# Tuning a minibinder against a lipocalin-like protein

The target is a lipocalin-like domain-containing protein from Flavobacteriaceae, and the sequence shown may be just one domain of it.

Target sequence: MKSKFYILILILVTLSCNNDDDAQQNNDPTLNGSWSLVNVSGRLMGLDDDYDAGLITWTFNTETSQVIVSNLNVEFVVFDGLATGTYDYVLDSTNDIQTLTVENLTLDITTFENLQLILDEGIAADGFLLTFNK

Starting binder, 80 residues: SEEWLEGLSPEEKKKRRKFMKNLKKIFKLHRKNVKRLVKEFIEDVKKGKDPNEALKEMLENLRKVTAMFFMLLRKLEAEQ

Folding the sequences together gives this model.
Amino acid sequence: MKSKFYILILILVTLSCNNDDDAQQNNDPTLNGSWSLVNVSGRLMGLDDDYDAGLITWTFNTETSQVIVSNLNVEFVVFDGLATGTYDYVLDSTNDIQTLTVENLTLDITTFENLQLILDEGIAADGFLLTFNK
Amino acid sequence: SEEWLEGLSPEEKKKRRKFMKNLKKIFKLHRKNVKRLVKEFIEDVKKGKDPNEALKEMLENLRKVTAMFFMLLRKLEAEQ
């Protein structure tokens, strides 16, 4: 019985430790969370389609490397990203430009801020530019 | 008068109206894109681009736009 009290005291001492070095991490953008697709642009197809926030959302889980897409758009359009579903993604950061790969889409991250994410699937040629707000 | 809807249930009429709306949208987009590509070709030549090079680029872009037009028609068909 006496040894169990020493173990409990040791546990209480270790729980008293604090770490105060968290000040830097609050301002960095994170992919994790829910992003609303608000615009799709395409040079070849002459697109400039606006969407209301919440109609099409991409919710990233950076621990599982999965994105949950909720696409409630019922209008017939050339391109509105991905259909409703859960997809694995790959984020490649080996270059100056980060690249997100999901399904058949290869997307350069051209803007990555706390409240805005812009993904480029080749807007200068045949592809699309996807603008997300958080 | 909507003769092309005669004899259809309300649900079938709604489905046919939506199909026709989307079909018209696809053709309107294609017409707009073809017109834009021709305009860009003319402007490129006026700016001094070699006409044979400008024509080659326009034809390649027209091929891509037309491929997308057919893909959209197949997508609309599959949704019916």

The site lies mostly in the target's loops and comprises R43 to G46, V74 to V78, and D126. It mixes hydrophobic and charged side chains, and the binder meets it with two helices. All structures and binding effects described here are computed predictions, with no measurements behind them.

Each variant is made from, and compared with, the working design, meaning the best so far. Edits always refer to the binder.

## 1. N22A and R36D

Problem: What happens when helix 1 takes both N22A and R36D?

Solution: The pair is predicted to weaken binding greatly. Originally, N22 rests against target F76 and R36 hydrogen-bonds to the backbone of target L44. Alanine offers less surface and aspartate cannot donate that bond, so either could be responsible. The variant cannot be placed reliably on the target.

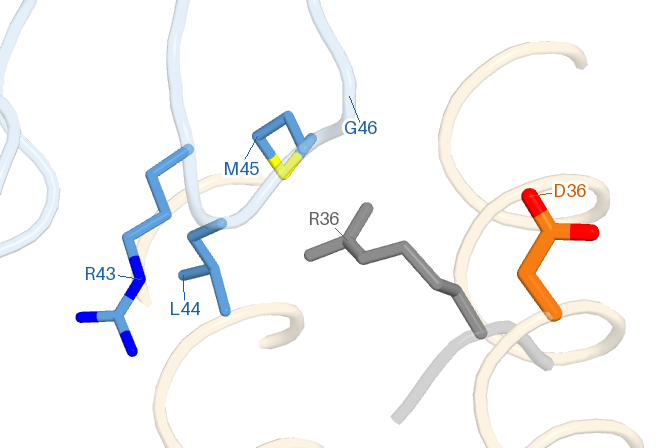
R36D is shown near target R43 to G46, with the old side chain gray, the new one orange and target residues blue. Each close-up shows one of several predicted models, with close polar atoms joined by dashes; a bond that most other predictions lack is treated as absent in the text.

## 2. K25M and R36L

Problem: How do two hydrophobic edits in helix 1, K25M and R36L, fare?

Solution: By the score, the variant is far inferior. K25 and R36 hydrogen-bond to the target backbone at F76 and L44, respectively. Neither replacement side chain can do this, which may be why no dependable binding mode emerges.

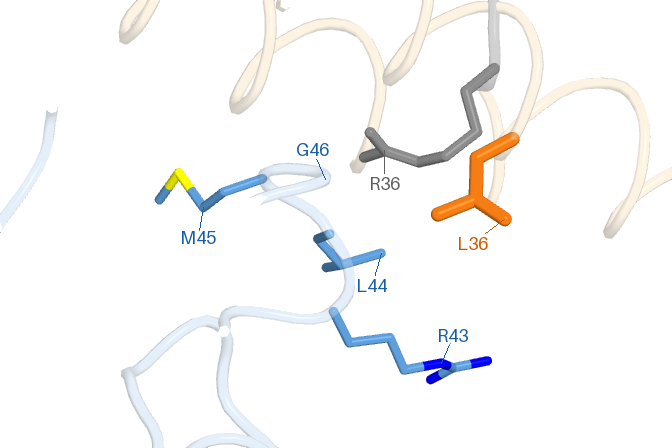
R36L is shown beside target R43 to G46.

## 3. K32Y

Problem: What does K32Y, an aromatic ring on helix 1, do alone?

Solution: Predicted binding weakens sharply. K32 only grazes target G46, yet with tyrosine the binder's placement becomes uncertain. The ring may be too bulky here, but the contacts do not explain so large a loss.

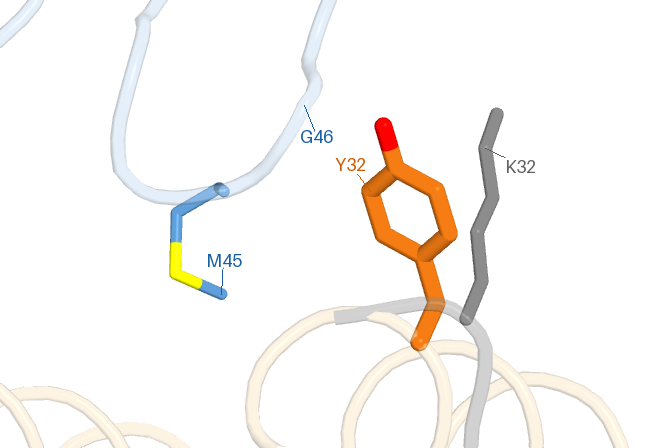
K32Y appears with target M45 and G46.

## 4. N61S and M68Q

Problem: How does helix 2 respond to N61S with M68Q?

Solution: These edits are predicted to weaken binding severely. N61 lies against target L44 and M68 against target M45. Serine is shorter and glutamine more polar, so both may cover this hydrophobic pair less well, though their own contacts are unresolved.

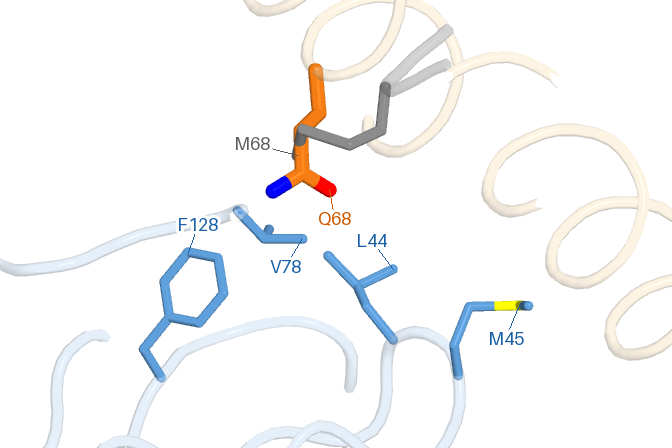
M68Q is drawn among target L44, M45, V78 and F128.

## 5. K21R and V38R

Problem: What follows from two new arginines on helix 1, K21R and V38R?

Solution: The variant is inferior by the score. K21 forms a salt bridge with target E75, while V38 has no consistent target partner. Arginine keeps the charge at 21, so altered geometry there or a disturbance at 38 may matter. The modelled complex is too uncertain to say.

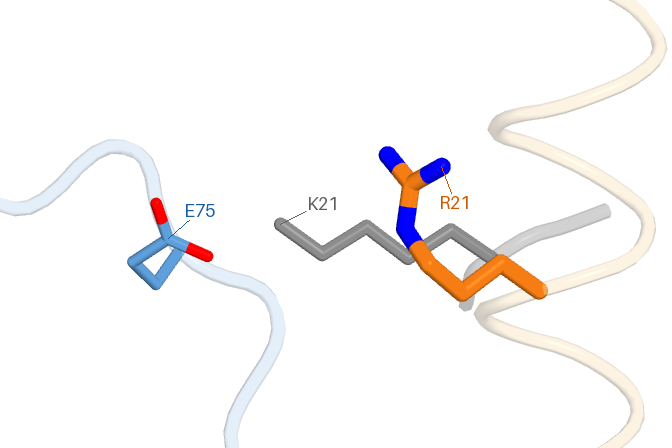
K21R is shown with target E75.

## 6. R36E and K75E

Problem: What if R36E and K75E reverse one charge on each helix?

Solution: Binding is predicted to become much weaker. Glutamate cannot reproduce the hydrogen bond from R36 to the target L44 backbone, and it has less hydrocarbon than K75 to lay against target F76. Either loss could explain why the variant finds no clear position.

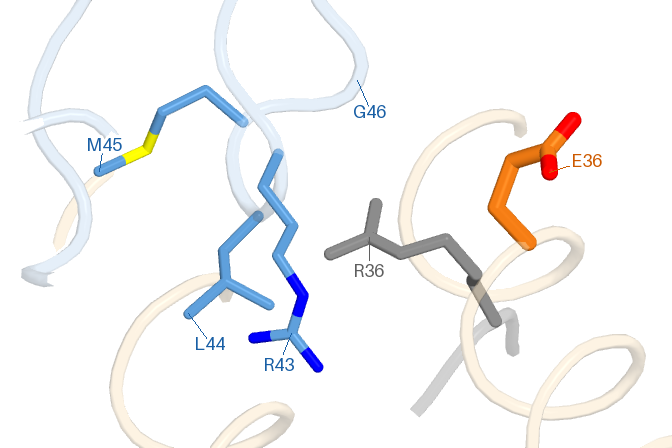
R36E appears beside target R43 to G46.

## 7. V65S

Problem: What is the effect of V65S alone, in helix 2?

Solution: It leaves the design far inferior by the score. V65 nestles against target L44, whereas the serine variant has no trustworthy fit. A small hydroxyl-bearing side chain is probably a poor partner for leucine, suggesting that this position needs hydrophobic bulk.

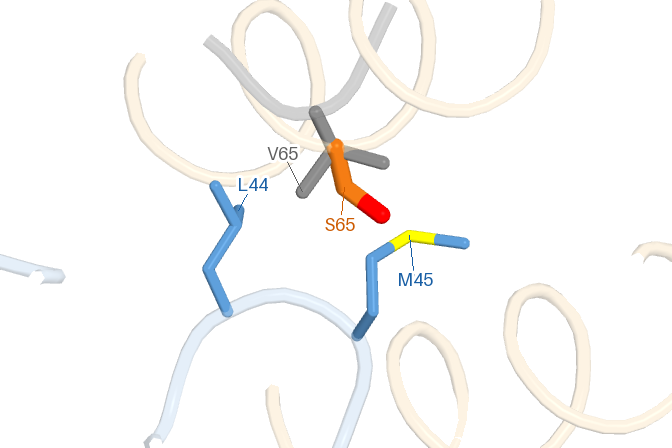
V65S is drawn with target L44 and M45.

## 8. N22H and K64R

Problem: How does N22H in helix 1 combine with K64R in helix 2?

Solution: Together they are predicted to weaken binding greatly. N22 touches target F76, and K64 lies along target L44 and D126, forming a salt bridge with the latter. Both replacements are larger and may fit badly, but their contacts cannot be established.

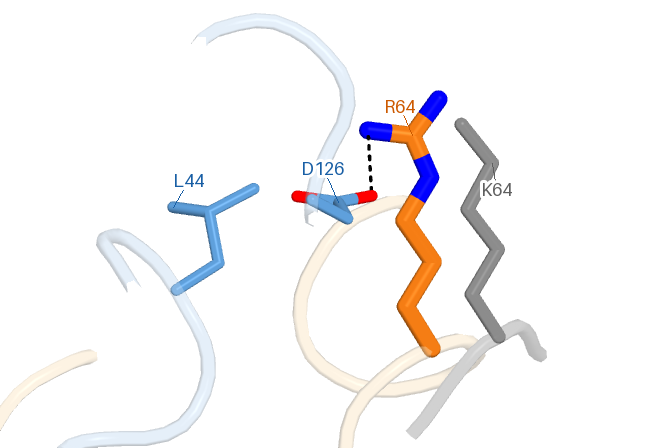
K64R is shown near target L44 and D126.

## 9. K32T

Problem: What does the helix 1 edit K32T do?

Solution: Predicted binding is essentially unchanged, and the edit is not kept. Threonine gives up lysine's faint contact with target G46. That contact therefore seems dispensable, and the K32Y result probably reflects tyrosine itself more than the loss of lysine.

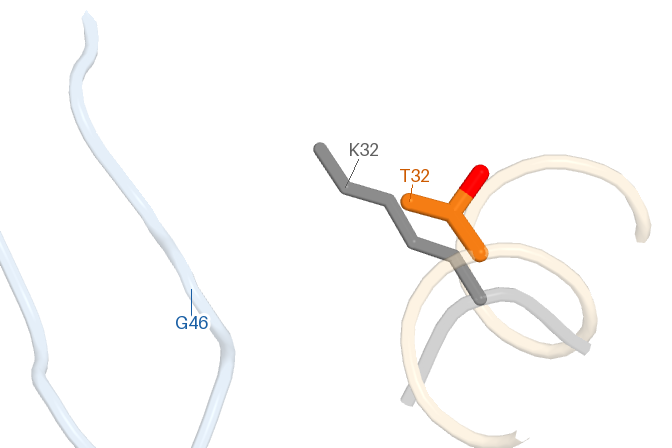
K32T appears with target G46.

## 10. L72E and E79G

Problem: What comes of L72E and E79G, late in helix 2?

Solution: The score rates this variant far inferior. L72 sits against target F76 and V78, and E79 also meets that phenylalanine. The new arrangement is uncertain, but a charge is probably costly beside these nonpolar groups, while glycine removes a side chain and may loosen the helix.

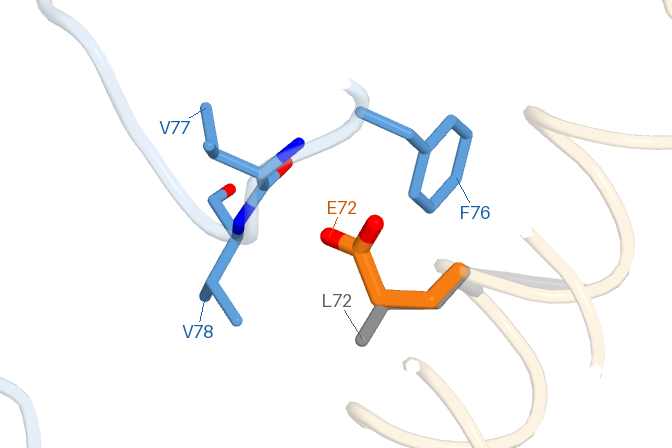
L72E is shown near target F76, V77 and V78, with the variant superimposed on the earlier design's pose.

## 11. K75L and L76M

Problem: How do the adjacent helix 2 edits K75L and L76M perform?

Solution: They are predicted to weaken binding sharply. K75 and L76 both press against target F76, and the variant has no convincing placement. Since both new residues are hydrophobic, shape may matter here as well as polarity.

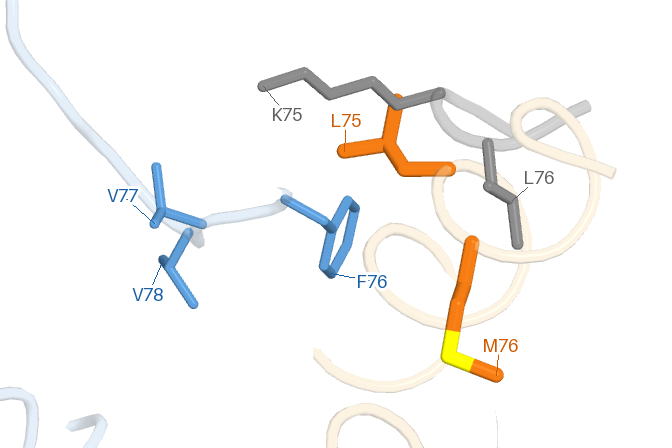
K75L and L76M are drawn beside target F76, V77 and V78.

## 12. E40Y and N61F

Problem: What if E40Y and N61F add one ring to each helix?

Solution: The result is far inferior by the score. E40 has no regular target contact, whereas N61 adjoins target L44. Phenylalanine might crowd that leucine, but the complex is poorly defined and the tyrosine could also contribute.

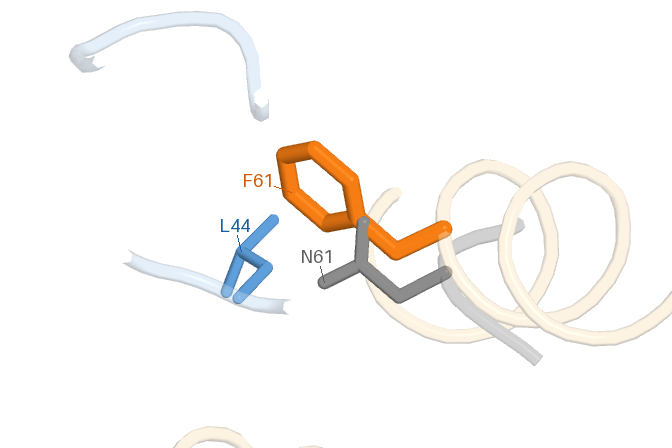
N61F is shown with target L44.

## 13. E40Q and L76H

Problem: Where do E40Q in helix 1 and L76H in helix 2 lead?

Solution: Predicted binding is much weaker. Of the original pair, only L76 consistently meets the target, at F76. The more polar histidine may suit that ring less well, although the edit is not isolated and its contacts are uncertain.

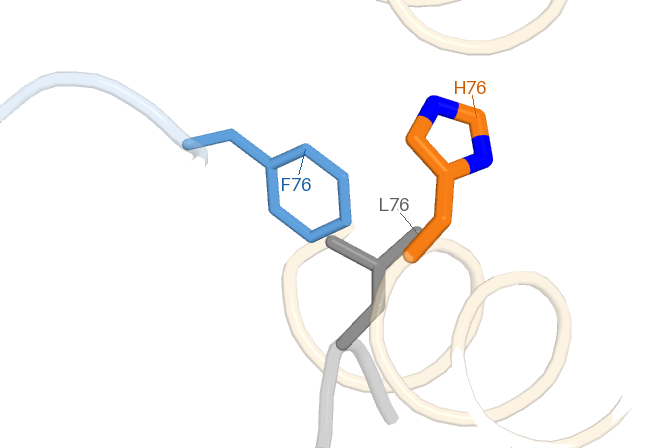
L76H appears beside target F76.

## 14. V65I

Problem: What does one extra carbon in helix 2, through V65I, change?

Solution: The edit is predicted to strengthen binding and enters the working design. Valine contacts target L44, while isoleucine reaches both L44 and M45. Elsewhere, binder K75 gains a hydrogen bond to the target V77 backbone. Together with V65S, this suggests that position 65 rewards fuller hydrophobic contact.

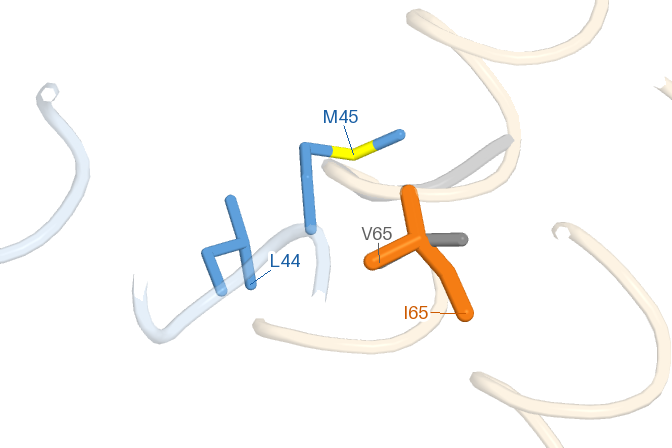
V65I is drawn with target L44 and M45.

## 15. N61D and E79Q

Problem: With I65 in place, how do N61D and E79Q in helix 2 fare?

Solution: The score is about level, so this variant is set aside. D61 keeps the contact with target L44 and adds a salt bridge to target R43. Q79 rests on target F76 as glutamate does. The bridge may bring little net gain, or the two edits may offset each other.

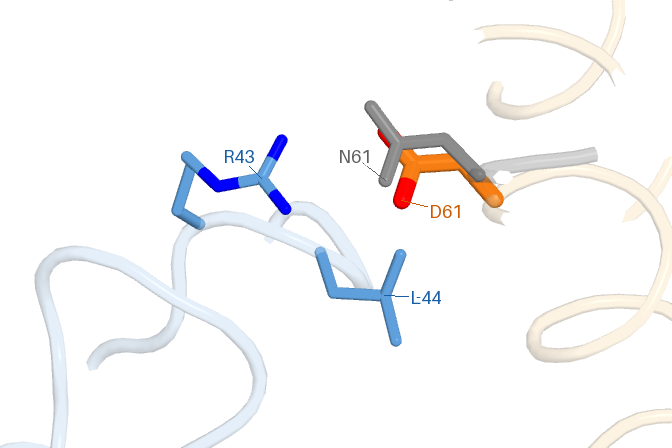
N61D is shown near target R43 and L44.

## 16. L37F and N61D

Problem: What happens when N61D is paired with L37F in helix 1?

Solution: This variant is superior by the score, and both edits join V65I in the working design. L37 has no lasting target contact, but the larger F37 reaches target L44. D61 again touches that leucine and pairs with target R43. Variant 15 points toward the ring as the useful addition, although L37F is not tested alone.

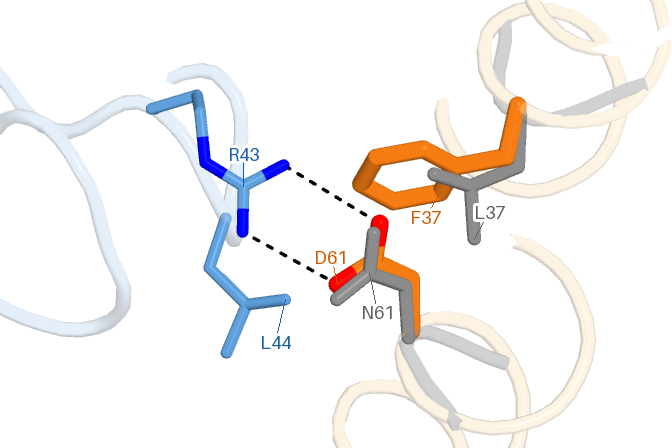
N61D and L37F appear with target R43 and L44.

## 17. R36L

Problem: How does the working design take R36L by itself, in helix 1?

Solution: The edit is predicted to weaken binding greatly and is dropped. R36 now hydrogen-bonds to the backbone of target R43 and L44, despite lying near the positive charge of R43. Leucine removes that repulsion but cannot make the bonds, and the binder's position becomes unclear. The bonds apparently outweigh the repulsion, consistent with the earlier variants at 36.

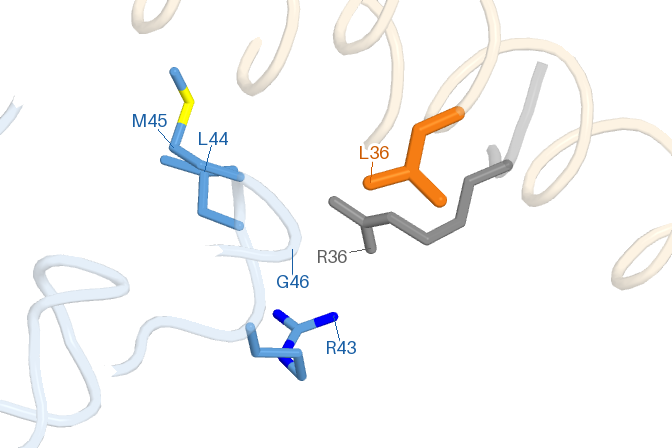
R36L is drawn near target R43 to G46.

## 18. K18G and E79Q

Problem: What do K18G in helix 1 and E79Q in helix 2 do together?

Solution: Predicted binding stays about the same, and neither edit is kept. Glycine loses a glancing contact with target V74, while Q79 preserves the contact with target F76. The charge at 79 therefore seems unnecessary.

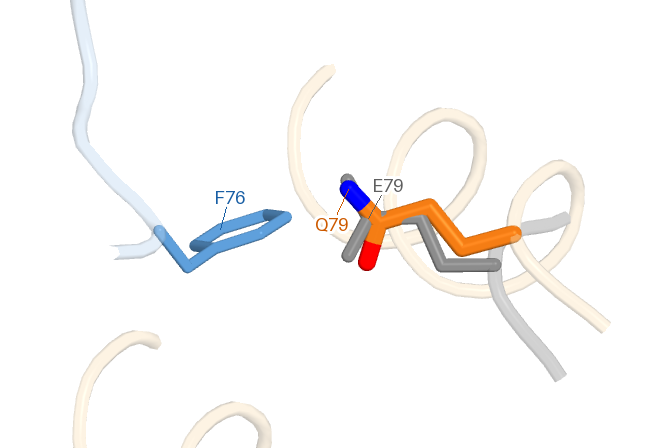
E79Q is shown beside target F76.

## 19. N33G and D61Q

Problem: What results from N33G in helix 1 with D61Q in helix 2?

Solution: The variant is far inferior by the score and is discarded. N33 leans on target M45 and hydrogen-bonds to its backbone, and glycine does neither. Q61 merely brushes target R43, losing the salt bridge and the contact with target L44. Binder M68 picks up a contact with that leucine, apparently too little to compensate. Either edit could drive the loss.

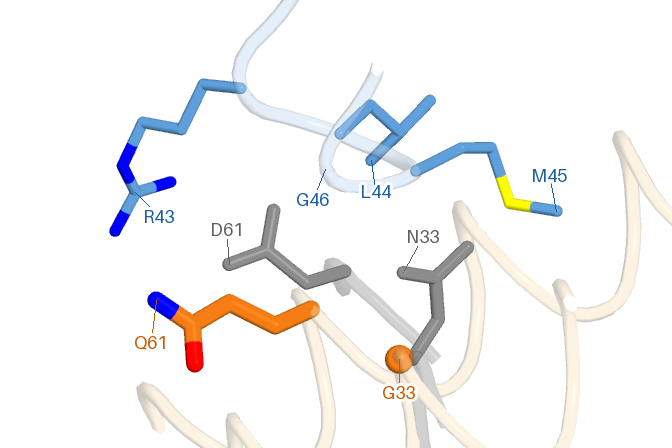
D61Q and N33G appear with target R43 to G46.

## The final design and what the target favors

The best design is variant 16, carrying L37F, N61D and V65I. It is far superior to the start by the score, and its interface is predicted with confidence.

Final sequence: SEEWLEGLSPEEKKKRRKFMKNLKKIFKLHRKNVKRFVKEFIEDVKKGKDPNEALKEMLEDLRKITAMFFMLLRKLEAEQ

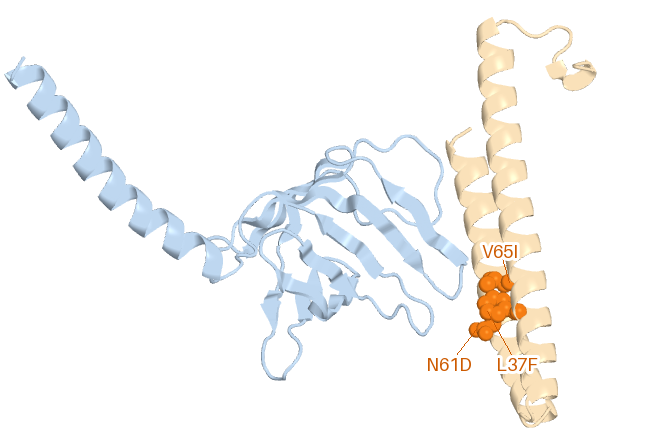
The final complex is shown with the target pale blue, the binder pale orange and the side chains changed from the start as orange spheres.

The predictions favor a binder that covers two hydrophobic patches. At target L44 and M45, they favor isoleucine at binder position 65, accompanied by F37 and M68. At target F76, they favor keeping the binder's hydrophobic I26, L72 and L76, bordered by N22, K75 and either glutamate or glutamine at 79.

Around these patches, the favored design has side chains that hydrogen-bond to the target backbone: R36, which has the clearest support, along with K25, N33 and K75. Its charges also complement the target's, with binder K21, D61 and K64 meeting target E75, R43 and D126, respectively.

The predictions argue against removing R36, placing a small polar residue at 65, or putting tyrosine at 32. Less directly, because the edits come in pairs, they discourage polar replacements at 68, 72 and 76, and glycine at 33 or 79.